# Side-chain preferences of a minibinder against a Bartonella ABC-type ATPase

The surface covered by the binder was formed by several helices and a loop of an ABC-type ATPase from Bartonella. It included exposed valine and isoleucine side chains, several lysines and arginines, and a few acidic residues. The binder, a 92-residue miniprotein, met this surface mainly through its first helix and the loop leading into it.

Target sequence: MQPELWIIAGVNGAGKTTFTTCRKFKMPIVNPDVLPGAPVEQGIAAVKQREALVKAQQSFAVETTATGNVFLKKVQDIKNQGFRINLVYIGLDSAKTSGLRVRSRVKSGGHNIVKEDIERRYPRSMANLPKLMEIADLSLVFDNSTSRAYSLVLHRDKGHVQFIRKDLPQWAVKAIPEKILFLNSEDKSG

Starting binder sequence: MEVNIPGFDTKAKLTLTKGPTGKGFKGAKFYIELEEELDENDEDEDEMAEDLAEFFLRNGIPNVKMSAKSKEEYSEKKKKEVKRWKINVEVL

Predicted starting complex, target first:
């Protein structure tokens, strides 16, 4: 059976852990935020966990902002080693929403992220979304701007759009390539 | 010594400050100097550490202790502002 990598991607405060918990993922989940140590040590440990799972050809999930320069190349490398790549991207309408969610999380005992890093990471995460979609075999894109429920924006499987929401959030219009947004456009007949 | 680190467009300079004291690279200390353009693609300290941890692991160095510092400086050669990194590494 082909091993799978589930990439649970989204900016800080997007709801990645809630997603994996609610969907009852039955595989190891690599999440730096729950590992011991300072952020640098957490990241190092997460990298070691991922590499061990890849070497073992075991299916696993990662929770990530997906904002590092190396991450995209690492995902491609894992795919080249025989993994099916499944992307779940959870978007927020603004960096401000991300910051408010992070502040709320800190009041509940969660980790804090400085405002400058949130503001830098937000546009970078969206810039990486289309790049991840090109690598991934499955892409599920959700909007979680309202905090009530994850709203499916896009479902794409092996290059075929299975679902796209008619009323797209502006962040998704900006982030998702037009070629994907208009795959079933009447203009293609032209 | 110059090295290519995947994910970066420029070569990094690696300077050994203490040689290995055991098998492989255990006990070695060095620092890495790296330069990035200032744009939406430049990294923060945590992202840099993760990228370098990935690089070291792929090259057979799974256990490291790192500290990364950066500053923005004017580059006379490039005639623009750049982000310069110094990353201290100890192989455990």
């Amino acid at each position: 059976m082909q091993p799978e990598l589930w990439i649970i991607a989204g900016v800080n405060g997007a709801g990645k852990t809630t997603f994996t918990t609610c969907r009852k993922f039955k595989m190891p989940i690599v999440n730096p935020d729950v590992l011991p140590g300072a952020p640098v040590e957490q990241g190092i440990a997460a990298v070691k966990q991922r590499e061990a799972l890849v070497k073992a050809q075991q299916s696993f999930a990662v929770e990530t902002t997906a904002t590092g320069n190396v991450f995209l190349k690492k995902v491609q490398d894992i795919k080249n080693q025989g993994f099916r790549i499944n992307l779940v991207y959870i978007g927020l309408d603004s960096a401000k929403t991300s910051g408010l969610r992070v502040r709320s999380r800190v009041k509940s005992g969660g980790h804090n992220i400085v405002k400058e890093d949130i503001e830098r990471r937000y546009p970078r995460s969206m810039a990486n979304l289309p790049k991840l979609m090109e690598i991934a075999d499955l892409s599920l894109v959700f909007d979680n701007s309202t905090s009530r429920a994850y709203s499916l924006v896009l479902h794409r499987d092996k290059g075929h759009v299975q679902f796209i929401r008619k009323d797209l959030p502006q962040w998704a219009v900006k982030a998702i390539p037009e070629k994907i947004l208009f795959l079933n456009s009447e203009d293609k007949s032209g | 010594m110059e090295v290519n680190i995947p994910g970066f467009d420029t070569k990094a300079k690696l300077t050994l400050t203490k040689g290995p004291t055991g098998k492989g690279f255990k006990g070695a200390k060095f620092y890495i100097e790296l330069e990035e353009e200032l744009d939406e693609n430049d990294e923060d300290e945590d992202e840099m550490a993760e990228d370098l941890a990935e690089f070291f692991l792929r090259n057979g160095i799974p256990n490291v202790k790192m500290s990364a510092k950066s500053k923005e400086e004017y580059s006379e050669k490039k005639k623009k502002e750049v982000k310069r990194w110094k990353i201290n590494v100890e192989v455990l």

All structures were computer models, and all effects on binding were predicted from them rather than measured. Each candidate carried one substitution and was compared with the template, the best design up to that point.

In the starting model, binder residues A49, A53 and M66 lay against the target's V40, I44 and V47. The binder's D44 and E47 paired with a cluster of target arginines (R120, R121 and R124), while its E50 and E54 both reached the target's R50.

## The first helix and the loop beyond it

The N63D candidate showed essentially no change in predicted affinity for the target. N63, in the loop after the binder's first helix, had formed a hydrogen bond with the target's K48, and aspartate turned this into a salt bridge. The binder's D42 also gained a salt bridge with the target's R120. Exposed ion pairs often return little more than the cost of displacing their water, which may explain why the added charge made no clear difference. The starting design remained the template.

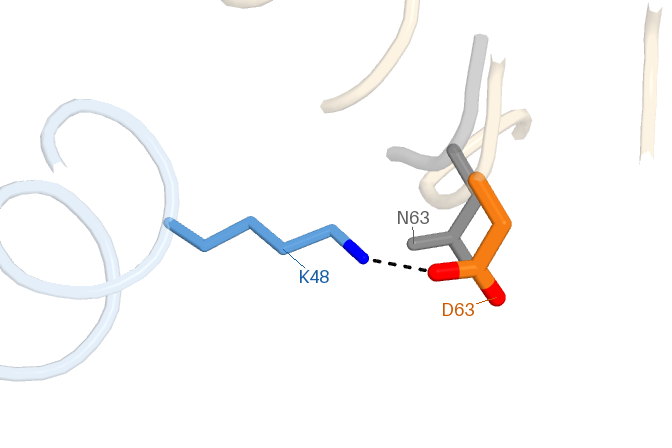
Binder substitution N63D beside target K48, with the old side chain in gray, the new one in orange and the target residue in blue. Here and below, any dashes link polar atoms that lie close in one sampled model; the description keeps to bonds found in a majority of the models.

Introduced into the binder, D46Q gave a greatly improved predicted affinity. The aspartate, early in the first helix, had only grazed the target's P39, V40 and R121. Glutamine rested against the target's P32, P39 and Q42 and formed hydrogen bonds with D33 and Q42. Its longer, neutral side chain can donate hydrogen bonds, and so probably suited a site containing D33, which would repel another carboxylate. The binder also shifted, bringing its P6 against the target's N69 and V70 and drawing its E47 away from the target's T67, so the gain may not have been entirely local. This candidate became the template.

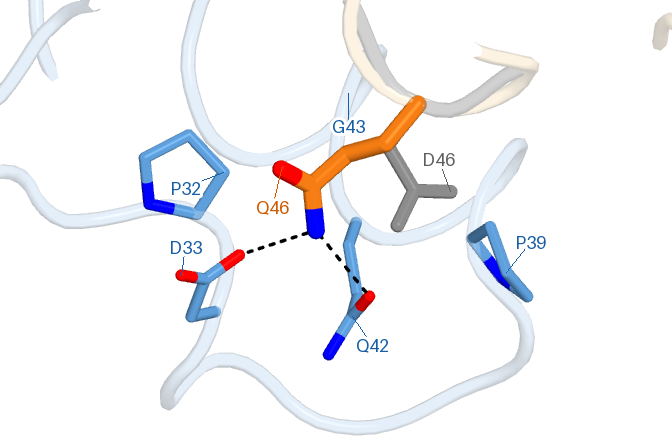
D46Q with target P32, D33, P39, Q42 and G43, the old binder superimposed on the new pose.

For E54L, computed affinity was higher than that of the template. The glutamate, farther along the helix, had touched the target's V47, V70 and K74 and paired with R50. Leucine gave up that salt bridge and lay against V47, E51 and K74. A nonpolar side chain plausibly made a better neighbour for V47 and avoided placing negative charge near E51. The pose moved again: the binder's P6 left the target's N69 and V70, while its N41 bonded to the backbone of N69 and its D42 engaged the target's R120 and R121. The template was now D46Q+E54L.

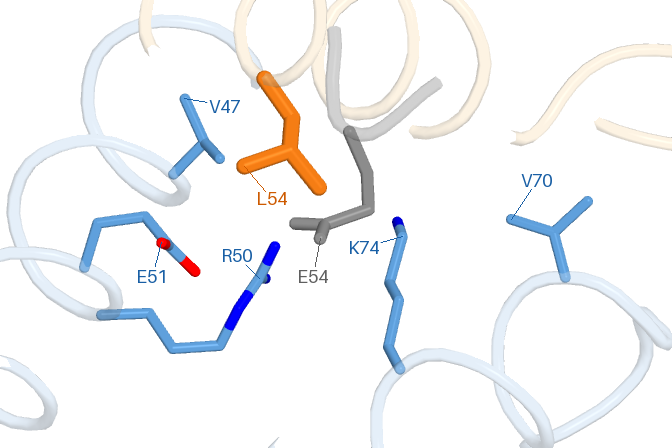
E54L among target residues V47, R50, E51, V70 and K74.

With E50M swapped in, the design ended up a much weaker binder in the prediction. E50, in the middle of the helix, had sat against the target's G43 and formed salt bridges with both R50 and K74. Methionine made broader contact, touching the target's P32, G43, A46 and V47, but could pair with neither basic residue. The salt bridge between the binder's E47 and the target's R121 also disappeared. Extra nonpolar contact apparently could not replace the charge at this position, and glutamate was retained.

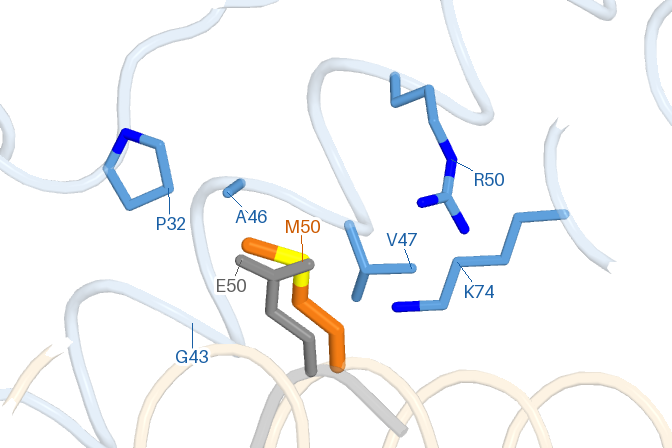
E50M with target P32, G43, A46, V47, R50 and K74.

## The arginine cluster and the region around target N69

The interface of the E40Y candidate was predicted to bind far worse. E40, in the loop before the binder's helix, had made only glancing contact with the target's N69 and R124. With tyrosine there, the binder could not be placed reliably on the target, so no new contacts could be assigned. The bulky ring may have disturbed the loop, or the lost charge may have mattered near a basic surface, but the old contacts did not explain so large an effect. The substitution was discarded.

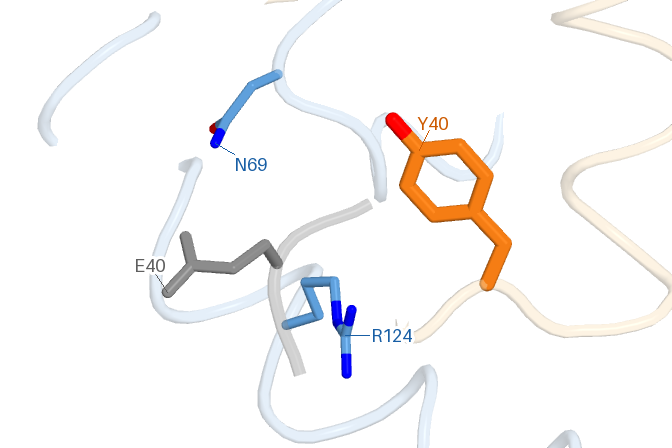
E40Y near target N69 and R124, the variant superimposed on the earlier design's pose.

When E72I was tried, modelled binding to the target rose. E72, on the binder's fourth strand, had formed a salt bridge with the target's R120 but also lay close to the negatively charged D117. Isoleucine removed both interactions and only brushed R120. Elsewhere, the binder's D42 settled against R120, its N41 bonded to the backbone of the target's V70, and the backbone of its G7 bonded to the target's K73. Since isoleucine made so little contact itself, the benefit probably came from relieved repulsion or from these adjustments. The template became D46Q+E54L+E72I.

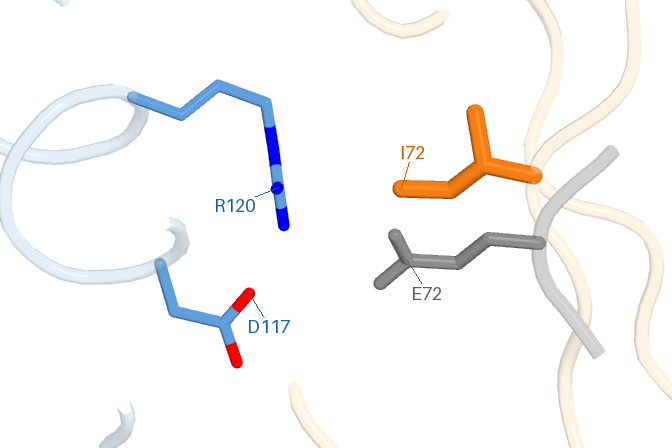
E72I beside target D117 and R120.

Assessed against the target, E47V showed a loss in predicted affinity. In the template, this helix glutamate formed a hydrogen bond with the target's T65 and a salt bridge with R121. Valine, short and nonpolar, kept no consistent contact with the target. The loss of both polar interactions was the simplest explanation, although valine's low helix propensity may have contributed. The template was unchanged.

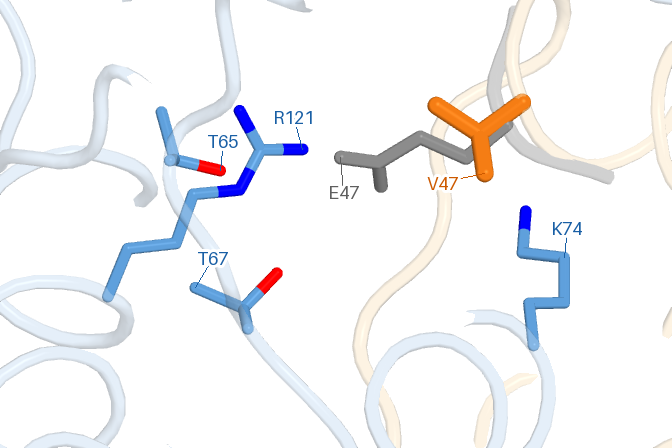
E47V with target T65, T67, K74 and R121.

Placing F8M in the binder left the computed affinity about where it was. F8, in a loop near the binder's N-terminus, had leaned on the target's V70, and methionine did the same, suggesting that this contact did not require an aromatic ring. The neighbouring G7 lost its backbone hydrogen bond to the target's K73 at no evident cost. Phenylalanine was kept.

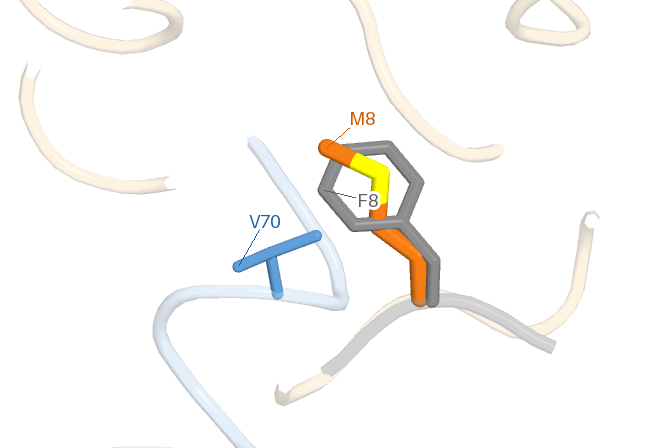
F8M next to target V70.

Relative to the template, L38D had a lower predicted affinity. L38, in the loop preceding the helix, had scarcely reached the target's R120 and R124. Aspartate added a salt bridge and a backbone hydrogen bond with R124, so its own contacts did not account for the decline. The bond from the binder's G7 to the target's K73 was lost, but F8M had tolerated that. Leucine may instead have helped to hold the binder's loop in shape, and it stayed in the template.

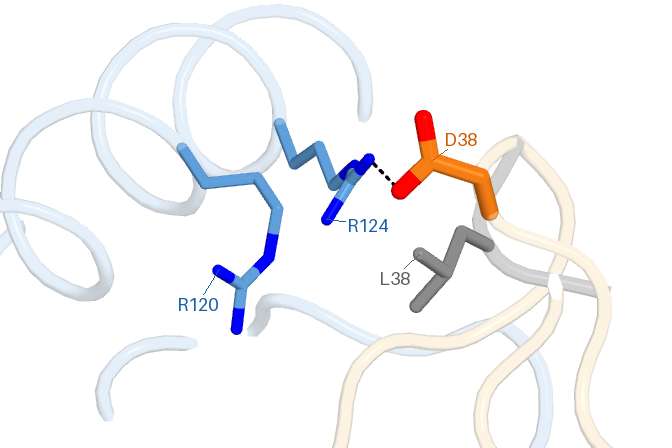
L38D near target R120 and R124.

## The nonpolar surface at target I44

Swapping in V64A produced what was expected to be a weaker binder. At this position on the fourth strand, both valine and alanine made only marginal contact with the target's I44. The differences lay elsewhere, and included the loss of contact between the binder's M66 and the target's V40 and of the salt bridge between the binder's D44 and the target's R121. An indirect effect seemed likely, with valine perhaps supporting the binder's own packing behind the interface. The substitution was not carried forward.

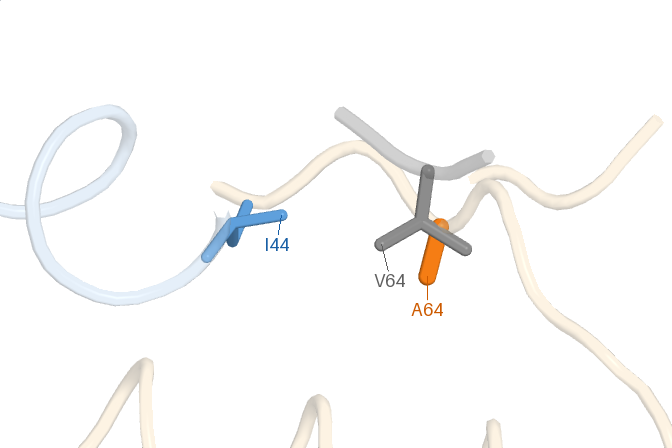
V64A beside target I44.

For the A53I candidate, the modelled interface bound far worse. A53 faced the target's I44 from the binder's helix, and isoleucine reached both I44 and V47. Some contacts appeared elsewhere, but the binder's L57, one turn along, lost its contact with the target's E51. The contacts alone did not explain the size of the penalty. One reading was that the two helices approached so closely here that a β-branched side chain disturbed their fit. Alanine was retained.

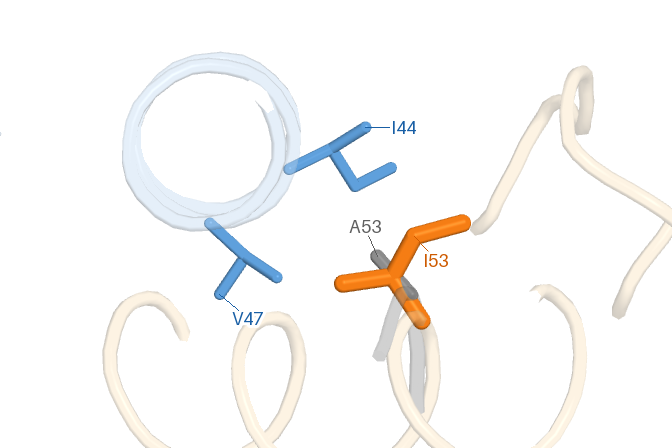
A53I with target I44 and V47.

## Contacts from target P32 across to K74

With D51V, binding held steady according to the model. The aspartate, on the binder's helix, had formed a salt bridge with the target's K74, whereas valine lay against V70. The binder's E50 and A53 also gained contact with the target's V47, while its G7 lost the bond to the target's K73. Nonpolar contact seemed to compensate roughly for the lost polar interactions, and the template stayed as it was.

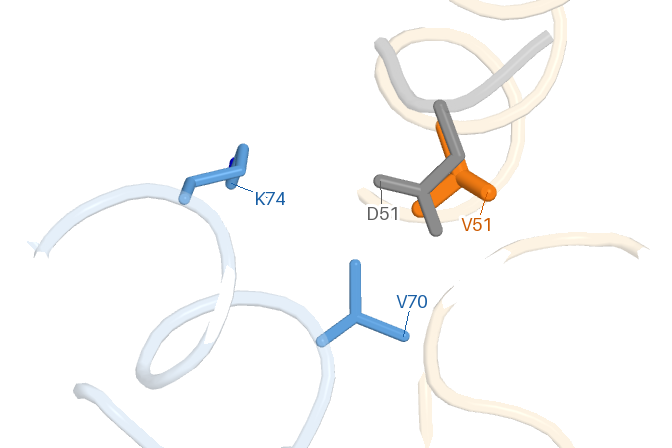
D51V near target V70 and K74.

The Q46R candidate showed no appreciable change in predicted affinity. Arginine preserved glutamine's contacts with the target's P32, P39 and Q42, including the hydrogen bond to Q42, and formed a salt bridge with D33. Meanwhile, the binder's D44 and E50 lost their salt bridges with the target's R121 and K74, respectively, which may have offset any local gain. Both side chains are longer than the original aspartate and can donate hydrogen bonds, probably the features that suited this site. Glutamine remained in the template.

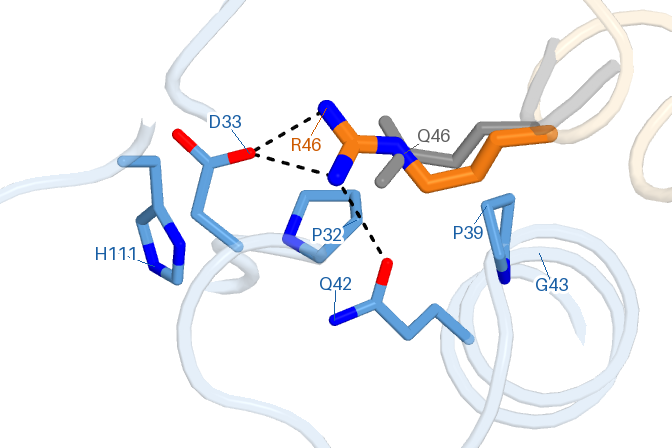
Q46R with target P32, D33, P39, Q42, G43 and H111.

On introduction of F8Q, the computed affinity was conserved. Glutamine lay against the target's V70 as phenylalanine had, the binder's E43 gained contact with the same valine, and its G7 again lost the bond to the target's K73. With aromatic, sulfur-containing and amide side chains all performing alike, position 8 appeared to be permissive. The substitution was not adopted.

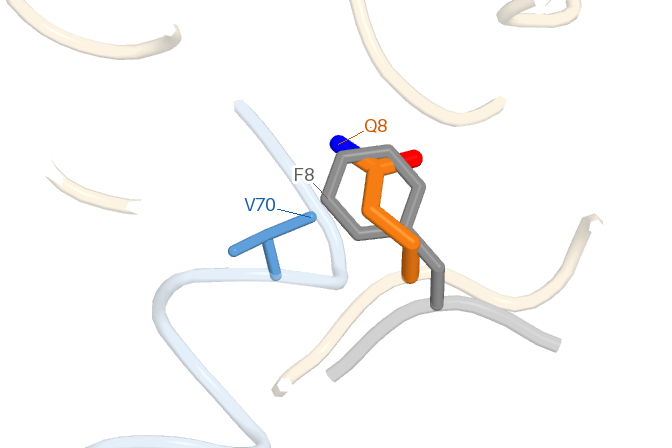
F8Q next to target V70.

When E50A was tried, predicted binding dropped sharply. Alanine removed the carboxylate that had lain by the target's G43 and paired with R50 and K74, and the modelling yielded no dependable arrangement of the complex. Because a long nonpolar side chain and a short one both fared badly here, the missing negative charge was a more likely cause than size. The template kept E50.

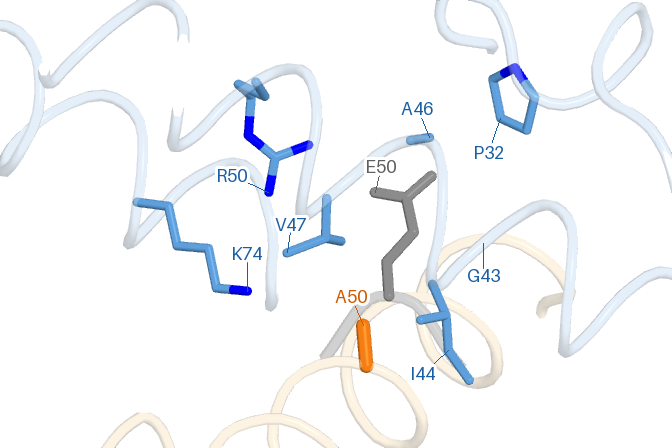
E50A with target P32, G43, I44, A46, V47, R50 and K74.

## The interface as a whole

The best design was D46Q+E54L+E72I. It was predicted to bind far better than the starting design, and its interface was modelled with confidence.

Final binder sequence: MEVNIPGFDTKAKLTLTKGPTGKGFKGAKFYIELEEELDENDEDEQEMAEDLALFFLRNGIPNVKMSAKSKIEYSEKKKKEVKRWKINVEVL

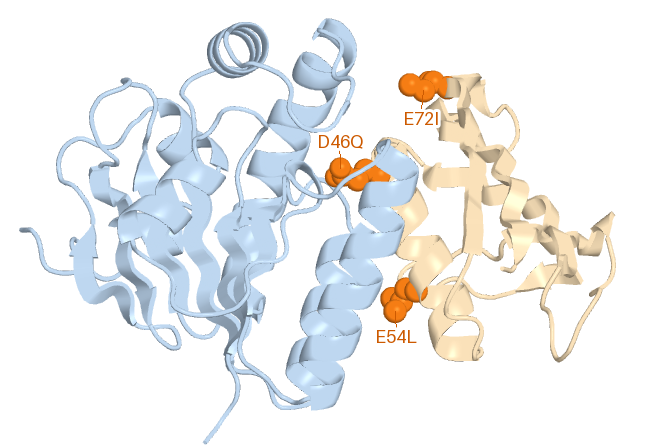
The whole final complex, with the target in pale blue, the binder in pale orange and the side chains that differ from the start as orange spheres.

The predictions favored an interface carried by the binder's first helix, with different chemistry at successive turns. Position 46 called for a long hydrogen-bond donor, glutamine or arginine, to reach the target's D33 and Q42. Glutamate was preferred at position 47, facing the target's T65 and R121, and strongly so at position 50, facing R50 and K74. Position 53 favored a small alanine against the target's I44, and position 54 favored leucine over glutamate beside V47 and E51. Outside the helix, uncharged isoleucine was preferred to glutamate at position 72, near the target's D117. Binder positions 8, 51 and 63 tolerated the alternatives tried.

The predictions argued against removing the charge at binder positions 47 and 50 or adding branched bulk at 53. They also favored keeping the binder's L38, E40 and V64, which hardly touched the target, yet whose replacement in each case weakened predicted binding.